Mutations in a nanobody directed at restriction endonuclease subunit S

The target is restriction endonuclease subunit S from Paenibacillus, possibly a single domain of it: MQLEQCASVTQGAFLNRIQTSPSSDAARLPLYTMKEMNEWLSSEPNIVPEHSQDVFVSKDRMGLLPIAREGLVLLSLTGQRAVALRQEHVGKLIPSNFAIIEPSEVLHPDYLEWFINEHPNSKKQLRVSTQGTSISALSIQMLRTLEIILPPMDEQVKVSIVHRLLHRKNRLVQERTILERHYATQTIIKNLKEENR

The starting binder is a nanobody (VHH): QVQLQESGGGLVQAGGSLRLSCAASGSVSSIKVSGWYRQAPGKEREFVAGINSYGNTAYADSVKGRFTISRDNDTVYLQMNSLKPEDTAVYYCAASEDFYLDPDDETIYWGQGTQVTVSS

Folding the sequences together gives this model.
């Protein structure tokens, strides 16, 4: 089944078409970034979670812009990786380096994230689609024709649960490692001060 | 490839209401934003209201609270309440394959326009 048969696929907003100077007629919007996507995909915790970039847009048509919400799946057109959006992403403007995928009721967002990122069939299709270009960037049309292996919803949910559990486990392991290094460093500093008395 | 047909314009007294309709046909699955522009005599075309494929809406400040845009399948509606003489204009249905509904974008589709006249 092709992706366009079970989802809507559109491109995010081109910032050069929508940015304006700060003014009383402009609104400030947080931007969803590649940095944020990469932090999620790498499972690396960010000690200070932050949005590195806001943009100003005209208030009169701001409501029409592609704003992140739960249920969407973003795909980096250059990185060929996907993230199912969660509550923490809501309200961020989605720029044009991302494809915005809205799954229909037969396609689970977390299953799609897993399928795009992990399934060998998906990886093969994406690699073949960019073969022979000087820029390894996907097009929206190539994504629309991506063949999706679509099991029944209860199977998709099972895959989704395992995928989320593995991601949470990896994140906790990385958090523990950071805390252990911090504690060790503070203990060493304390011992050095006592020794120099 | 997309055709837009407006209806519902006419003459109304100040304080009255009108409902405009815009039916889209053809390759309608590519439309991301639909909406309305208006042009009064001697003025530039101005944005009135829009609705995107997710159901999100935007309104010009001059019509907020009085106009409501909505969509049912391939038909977009503009409910215009508490009409004022300054709302008199030709109203154009517009549709775009991107999120900007920019009148200078060659990818925008236009209807033929419908006259709305508000008498005092």
């Amino acid at each position: 089944m092709q992706l366009e048969q079970c989802a809507s696929v559109t491109q995010g907003a081109f910032l050069n078409r929508i940015q304006t100077s700060p003014s009383s007629d402009a609104a400030r919007l947080p931007l969803y970034t590649m940095k944020e996507m990469n932090e999620w995909l790498s499972s690396e915790p960010n000690i200070v979670p932050e949005h590195s970039q806001d943009v100003f847009v005209s208030k009169d048509r701001m409501g029409l812009l592609p704003i992140a919400r739960e249920g969407l799946v973003l795909l980096s057109l250059t990185g060929q990786r996907a993230v199912a959006l969660r509550q923490e992403h809501v309200g961020k403007l989605i720029p044009s380096n991302f494809a915005i995928i809205e799954p229909s009721e037969v396609l689970h967002p977390d299953y799609l994230e897993w399928f795009i990122n992990e399934h060998p069939n998906s990886k093969k299709q994406l690699r073949v689609s960019t073969q022979g270009t000087s820029i390894s960037a996907l097009s929206i049309q190539m994504l629309r024709t991506l063949e999706i292996i679509l099991p029944p919803m209860d199977e998709q949910v099972k895959v989704s649960i395992v995928h989320r559990l593995l991601h949470r486990k990896n994140r906790l392991v990385q958090e523990r490692t950071i805390l252990e290094r911090h504690y060790a460093t503070q203990t060493i500093i304390k011992n050095l001060k006592e020794e120099n008395r | 490839q997309v055709q837009l047909q407006e209806s519902g314009g006419g003459l109304v007294q100040a304080g009255g209401s009108l409902r405009l309709s815009c039916a889209a046909s053809g390759s309608v699955s590519s439309i991301k934003v639909s909406g309305w522009y208006r042009q009064a005599p001697g003025k530039e075309r101005e944005f009135v209201a829009g609705i995107n494929s997710y159901g999100n809406t935007a309104y010009a400040d001059s019509v907020k609270g009085r106009f409501t845009i909505s969509r049912d399948n391939d038909t977009v509606y503009l409910q215009m309440n508490s009409l004022k003489p300054e709302d008199t204009a030709v109203y154009y249905c517009a549709a775009s394959e991107d999120f900007y509904l920019d009148p200078d974008d060659e990818t925008i589709y236009w209807g033929q326009g419908t006259q709305v006249t508000v008498s005092s």

The target site combines helical residues (Arg17, Ile18, Gly63, Leu64), strand residues (Thr10, Gln11, Ile100, Glu102) and loop residues, including Gly12, Ala13, Asp60, Arg61, Leu65 and Pro66. Numbering is sequential along each chain, without an antibody scheme. Every structure, and every gain, loss or neutral effect, is a computational estimate with no measurement behind it.

Initially, the binder's Val33, Phe47 and Ala58 rest against target Leu64, and its Tyr37 and Leu101 hydrogen-bond to target Arg61. In CDR3, Asp98 and Asp105 form salt bridges with target Arg17. Each round is compared with the reference, the best design up to that point.

With Lys32Trp, Tyr59Asn and Tyr100Val, the modelled complex seems more loosely bound. In the reference, Lys32 of CDR1 lies against target Thr10, and Tyr59 of CDR2 grazes target Asp60. Tyr100 covers target Ala13, Arg17 and Ile18 and hydrogen-bonds to the Phe14 backbone. Valine has much less reach than tyrosine, but the variant cannot be placed reliably and no single mutation can be blamed.

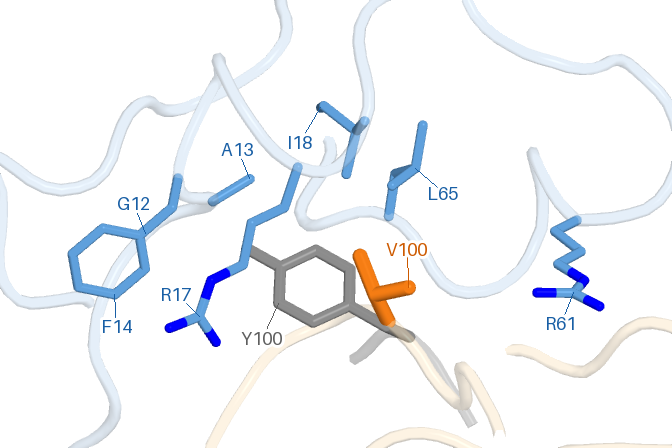
Tyr100Val near target Ala13, Phe14, Arg17 and Ile18, with the old side chain gray, the new one orange and target residues blue. Only one of the repeated predictions is pictured each time, with dashes for its possible hydrogen bonds; the description keeps to bonds found in a majority of the models.

In the next round, Asp98Arg, Phe99Trp and Tyr100Gly in CDR3 are expected to strengthen the complex. Phe99 touched only target Pro66, whereas Trp99 also covers Gly12 and Ala13 and hydrogen-bonds to the Gln11 backbone. A broad ring with an NH donor plausibly suits this exposed main chain.

The other two changes look costly. Arg98 exchanges the salt bridge for packing on target Phe14 and a like charge near Arg17, while Gly100 keeps none of the tyrosine's contacts. Although the tryptophan may outweigh these losses, the round cannot separate the effects. All three mutations enter the reference.

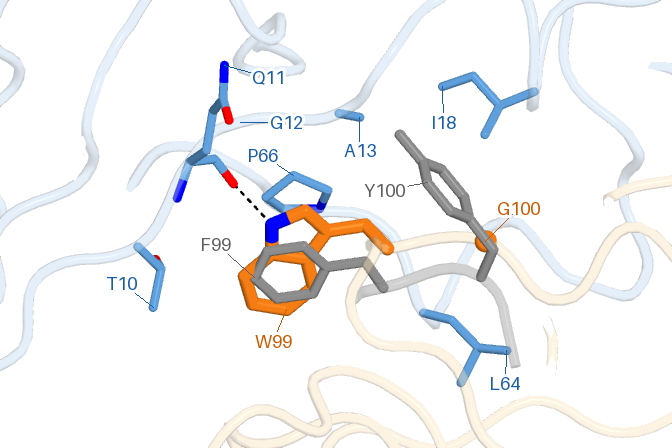
Phe99Trp and Tyr100Gly near target Gln11, Gly12, Ala13, Ile18 and Pro66.

The binder bearing Asn56Pro, Thr57Leu and Asp105Leu is predicted to hold the target far less well than the reference. Asn56 and Thr57 of CDR2 skim target Gly63 and Leu64, and Asp105 now packs against target Arg17. Proline could distort CDR2, and leucine removes a negative charge beside the arginine. These remain conjectures, since the variant has no dependable placement.

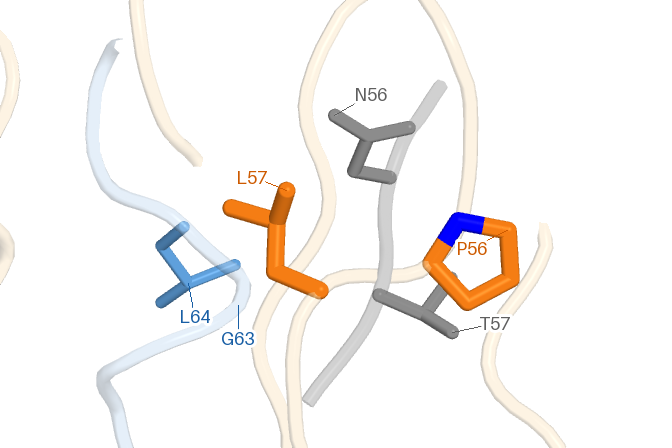
Thr57Leu and Asn56Pro, overlaid on the reference pose, beside target Gly63 and Leu64.

Grafting Asn56Ser onto the reference improves its predicted grip. Where asparagine only brushed the target, serine forms a hydrogen bond to the backbone of Gly63. The binder's Leu101 also gains packing on target Leu64. Glycine leaves its backbone accessible, and a short side chain probably lets CDR2 approach it more closely. Ser56 is carried forward.

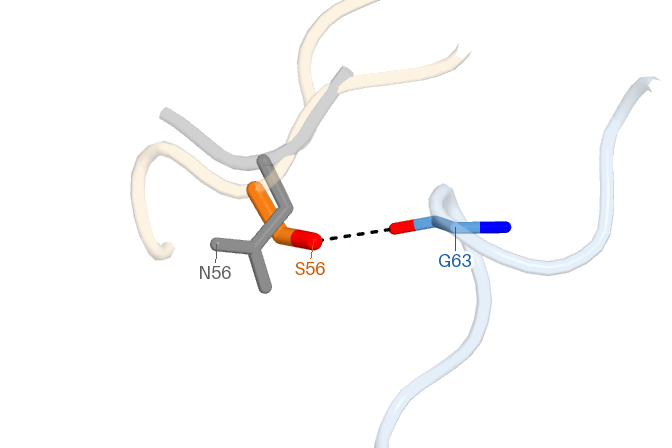
Asn56Ser beside target Gly63.

With Lys32Asp, the modelled complex seems about as tightly bound as before, so the reference keeps lysine. Both side chains are at the fringe of target Thr10 and Gln11, which are uncharged, and this may be why charge reversal matters little. Elsewhere, binder Ser56 loses its hydrogen bond, and Leu101 loses its contacts with target Arg61 and Leu64. The neutral result is not explained by these losses, and it cautions against relying on any one modelled contact.

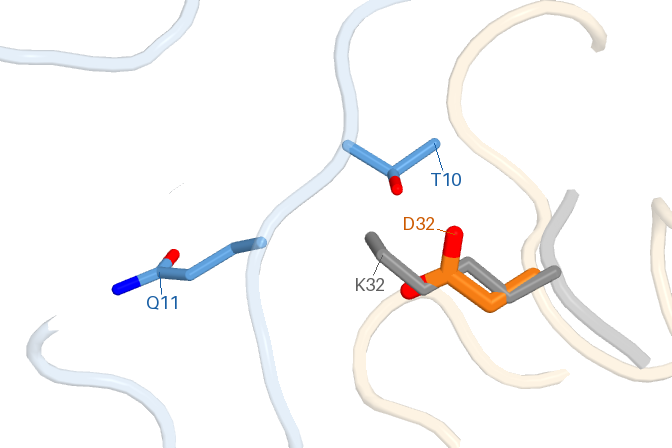
Lys32Asp near target Thr10 and Gln11.

Together, Asn52Met, Ser56Tyr and Ala58Trp are expected to weaken the complex greatly. In the reference CDR2, Asn52 packs on target Leu64 and hydrogen-bonds to its backbone, Ser56 bonds to Gly63, and Ala58 fits against Arg61, Gly63 and Leu64. No trustworthy arrangement emerges for the variant. Methionine cannot replace the amide's hydrogen bond, and two large rings probably crowd a surface that small residues approach closely.

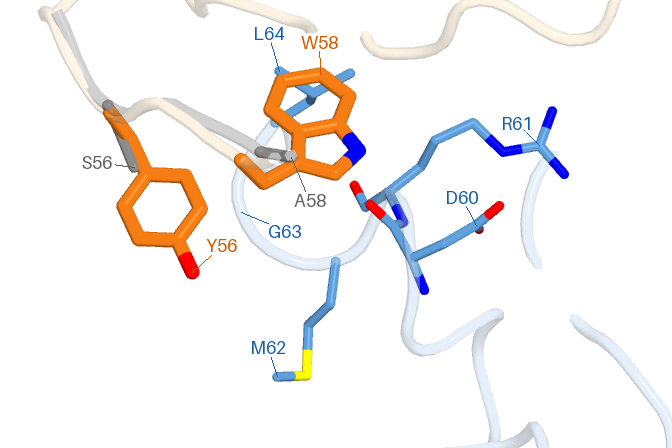
Ser56Tyr and Ala58Trp, overlaid on the reference pose, along target Asp60 to Leu64.

The binder bearing Val33Tyr, Tyr54Gln and Asp102Arg sticks to the target far worse in the prediction, and its position is uncertain. Val33 of CDR1 had packed on target Leu64, and Tyr54 of CDR2 on target Pro66. The binder's Asp102 lay just within reach of target Arg17 and Arg61. Crowding at the leucine, loss of an aromatic face and repulsion from the arginines are all plausible, but they cannot be told apart.

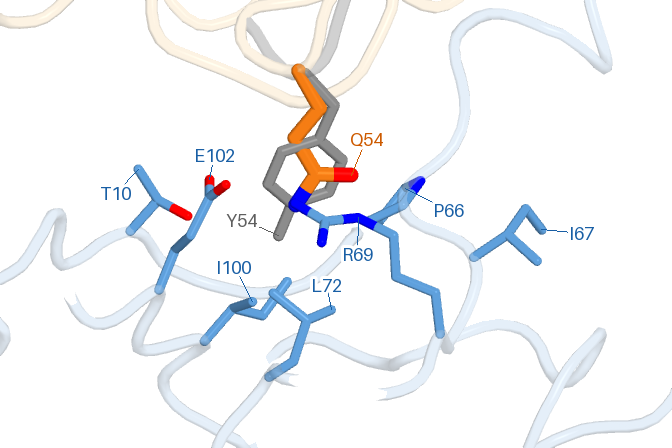
Tyr54Gln, overlaid on the reference pose, near target Thr10, Pro66, Leu72 and Glu102.

Introducing Ser56Gln loosens the predicted grip on the target. Glutamine loses the hydrogen bond to target Gly63 and makes only glancing contact with Gly63, Leu64 and Leu65. Binder Tyr54 gains a hydrogen bond to target Thr10, but Leu101 no longer packs on target Leu64. Serine has now outperformed both amides, suggesting that position 56 needs a short side chain and that polarity alone is insufficient.

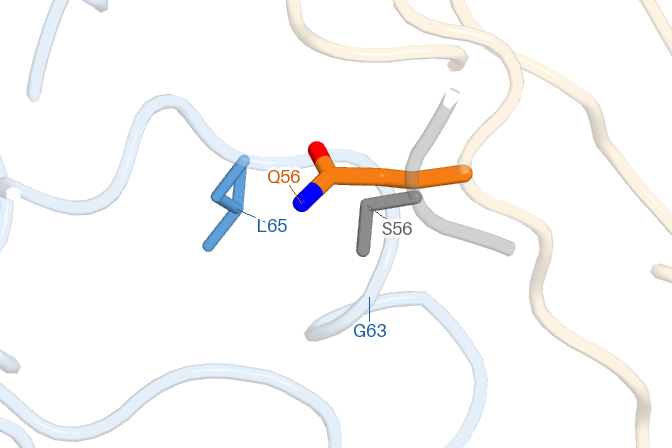
Ser56Gln beside target Gly63 and Leu65.

With Thr57Asn, Tyr59Arg and Leu101Trp, the modelled complex seems much more loosely bound. Thr57 and Tyr59 are marginal to the reference interface, whereas Leu101 of CDR3 packs on target Leu64 and bonds through its backbone to Arg61. Tryptophan may be too large there, and Arg59 adds positive charge near the same region. The variant's placement is too doubtful to confirm either idea.

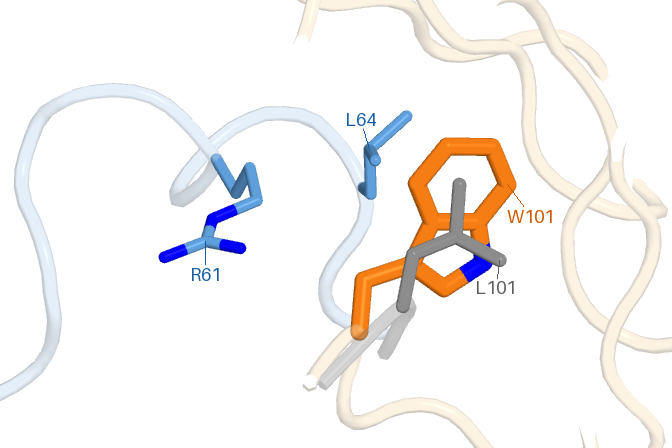
Leu101Trp beside target Arg61 and Leu64.

On its own, Trp99Asn is expected to weaken the complex severely. Trp99 spans target Gly12, Ala13 and Pro66 while bonding to the Gln11 backbone, and without it the binder has no well-defined position. Asparagine can also donate a hydrogen bond, but it lacks the reach and flat surface of the indole. This single mutation supports a central role for the large ring.

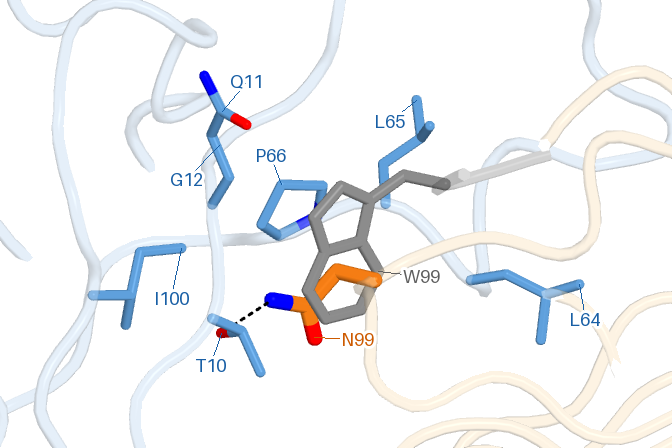
Trp99Asn near target Thr10, Gln11, Gly12 and Pro66.

The binder bearing Tyr59Phe is predicted to stick about as well as the reference, which is retained. Either ring only grazes target Asp60. The tyrosine hydroxyl therefore appears to contribute little at this edge of the interface.

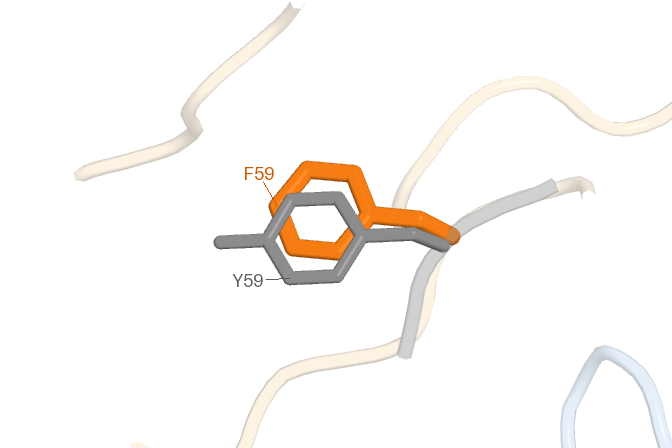
Tyr59Phe, with no target residue near enough to be drawn.

Grafting Tyr54Glu, Trp99Phe and Pro103Phe onto the reference greatly loosens its predicted grip, leaving no reliable model of the contacts. Tyr54 and Trp99 had both packed on target Pro66, and Pro103 of CDR3 had skimmed target Arg61. Phenylalanine at 99 is aromatic but cannot donate the hydrogen bond to target Gln11. Glutamate at 54 removes a ring and may be repelled by target Glu102, while replacing the proline could reshape CDR3. Their separate costs are unknown.

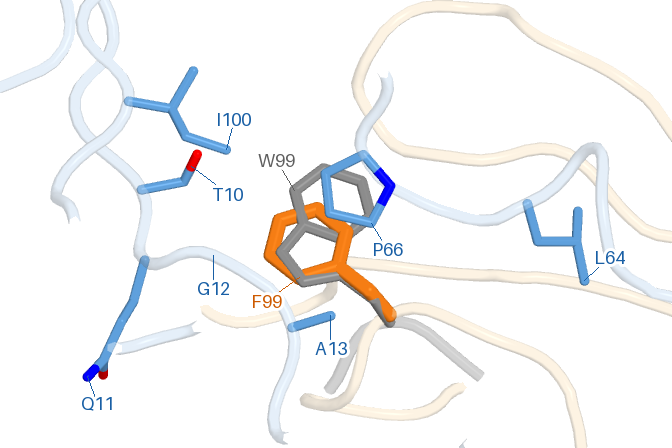
Trp99Phe, overlaid on the reference pose, near target Gln11, Gly12, Ala13 and Pro66.

With Ser53Ile, the modelled complex seems much more tightly bound. Ser53 of CDR2 had no persistent contact with the target, and Ile53 only just reaches Thr10. The binder's Trp99, however, now packs on that threonine as well. The branched hydrophobic side chain may steady CDR2 or help seat the tryptophan, although such small contact changes do not fully explain so large a gain. Ile53 joins the reference.

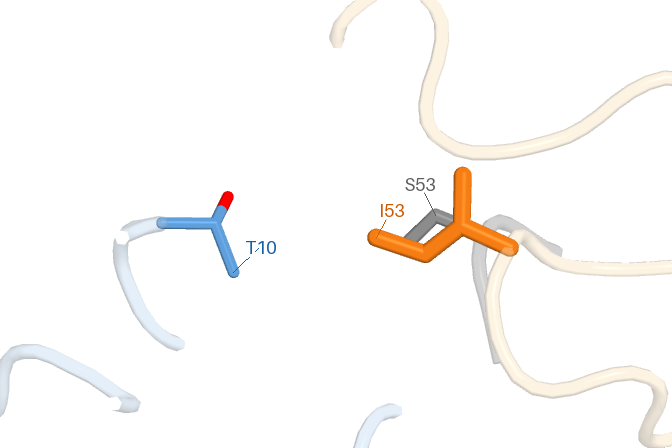
Ser53Ile beside target Thr10.

The combination of Gly50Glu, Asn52Ile and Leu101Phe is expected to weaken the complex substantially. All three positions face target Leu64: Gly50 touches it lightly, Asn52 packs on it and bonds to its backbone, and Leu101 packs on it from CDR3. The variant cannot be positioned with confidence. Added bulk, a charge beside the leucine and loss of the Asn52 hydrogen bond could each disrupt this fit.

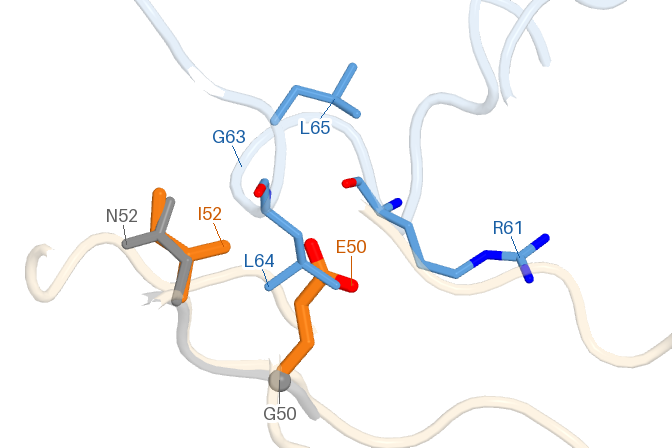
Asn52Ile and Gly50Glu, overlaid on the reference pose, near target Arg61, Gly63, Leu64 and Leu65.

The binder bearing Thr107Asn is predicted to hold the target about as well as the reference, and the mutation is not kept. Neither residue at this CDR3 position makes lasting contact with the target, which fits the neutral result. The framework's Phe47 loses its packing on target Asp60 at no evident cost.

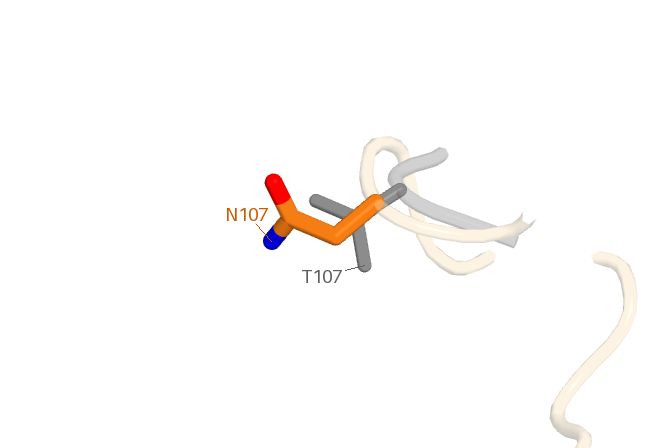
Thr107Asn, with no target residue within drawing range.

The best design overall carries Ser53Ile, Asn56Ser, Asp98Arg, Phe99Trp and Tyr100Gly. It is predicted to bind far better than the starting nanobody, with a confidently modelled interface. Its sequence is: QVQLQESGGGLVQAGGSLRLSCAASGSVSSIKVSGWYRQAPGKEREFVAGINIYGSTAYADSVKGRFTISRDNDTVYLQMNSLKPEDTAVYYCAASERWGLDPDDETIYWGQGTQVTVSS

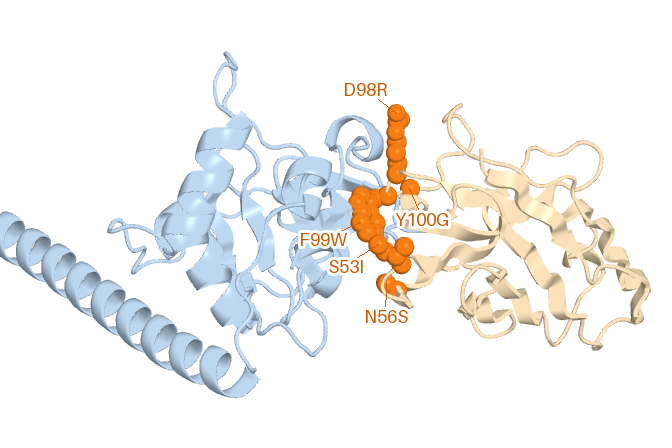
The final complex, with the target pale blue, the binder pale orange and the side chains that differ from the start as orange spheres.

The predictions favor a binder that covers two neighboring patches. The first, target Thr10 to Ala13 with Leu65 and Pro66, suits tryptophan at binder position 99, which supplies both broad packing and a hydrogen bond to the Gln11 backbone. Isoleucine is preferred to serine at position 53, beside target Thr10. Arg98 and Gly100 are compatible with this arrangement, but neither is shown to help on its own.

The second patch runs from target Arg61 to Leu64. Here the favored design surrounds the leucine with hydrophobic Val33, Phe47, Ala58 and Leu101. Its Asn52 and Ser56 hydrogen-bond to the target backbone, and its Tyr37 and Leu101 backbone bond to Arg61. Peripheral binder positions 32, 59 and 107 tolerate the single substitutions tried without benefiting from them.

The clearest changes to avoid are replacing Trp99 with a small polar residue and lengthening Ser56. The predictions also disfavor added bulk around target Leu64 and removal of the binder's Asn52 or Tyr54, although that evidence comes only from combined mutations.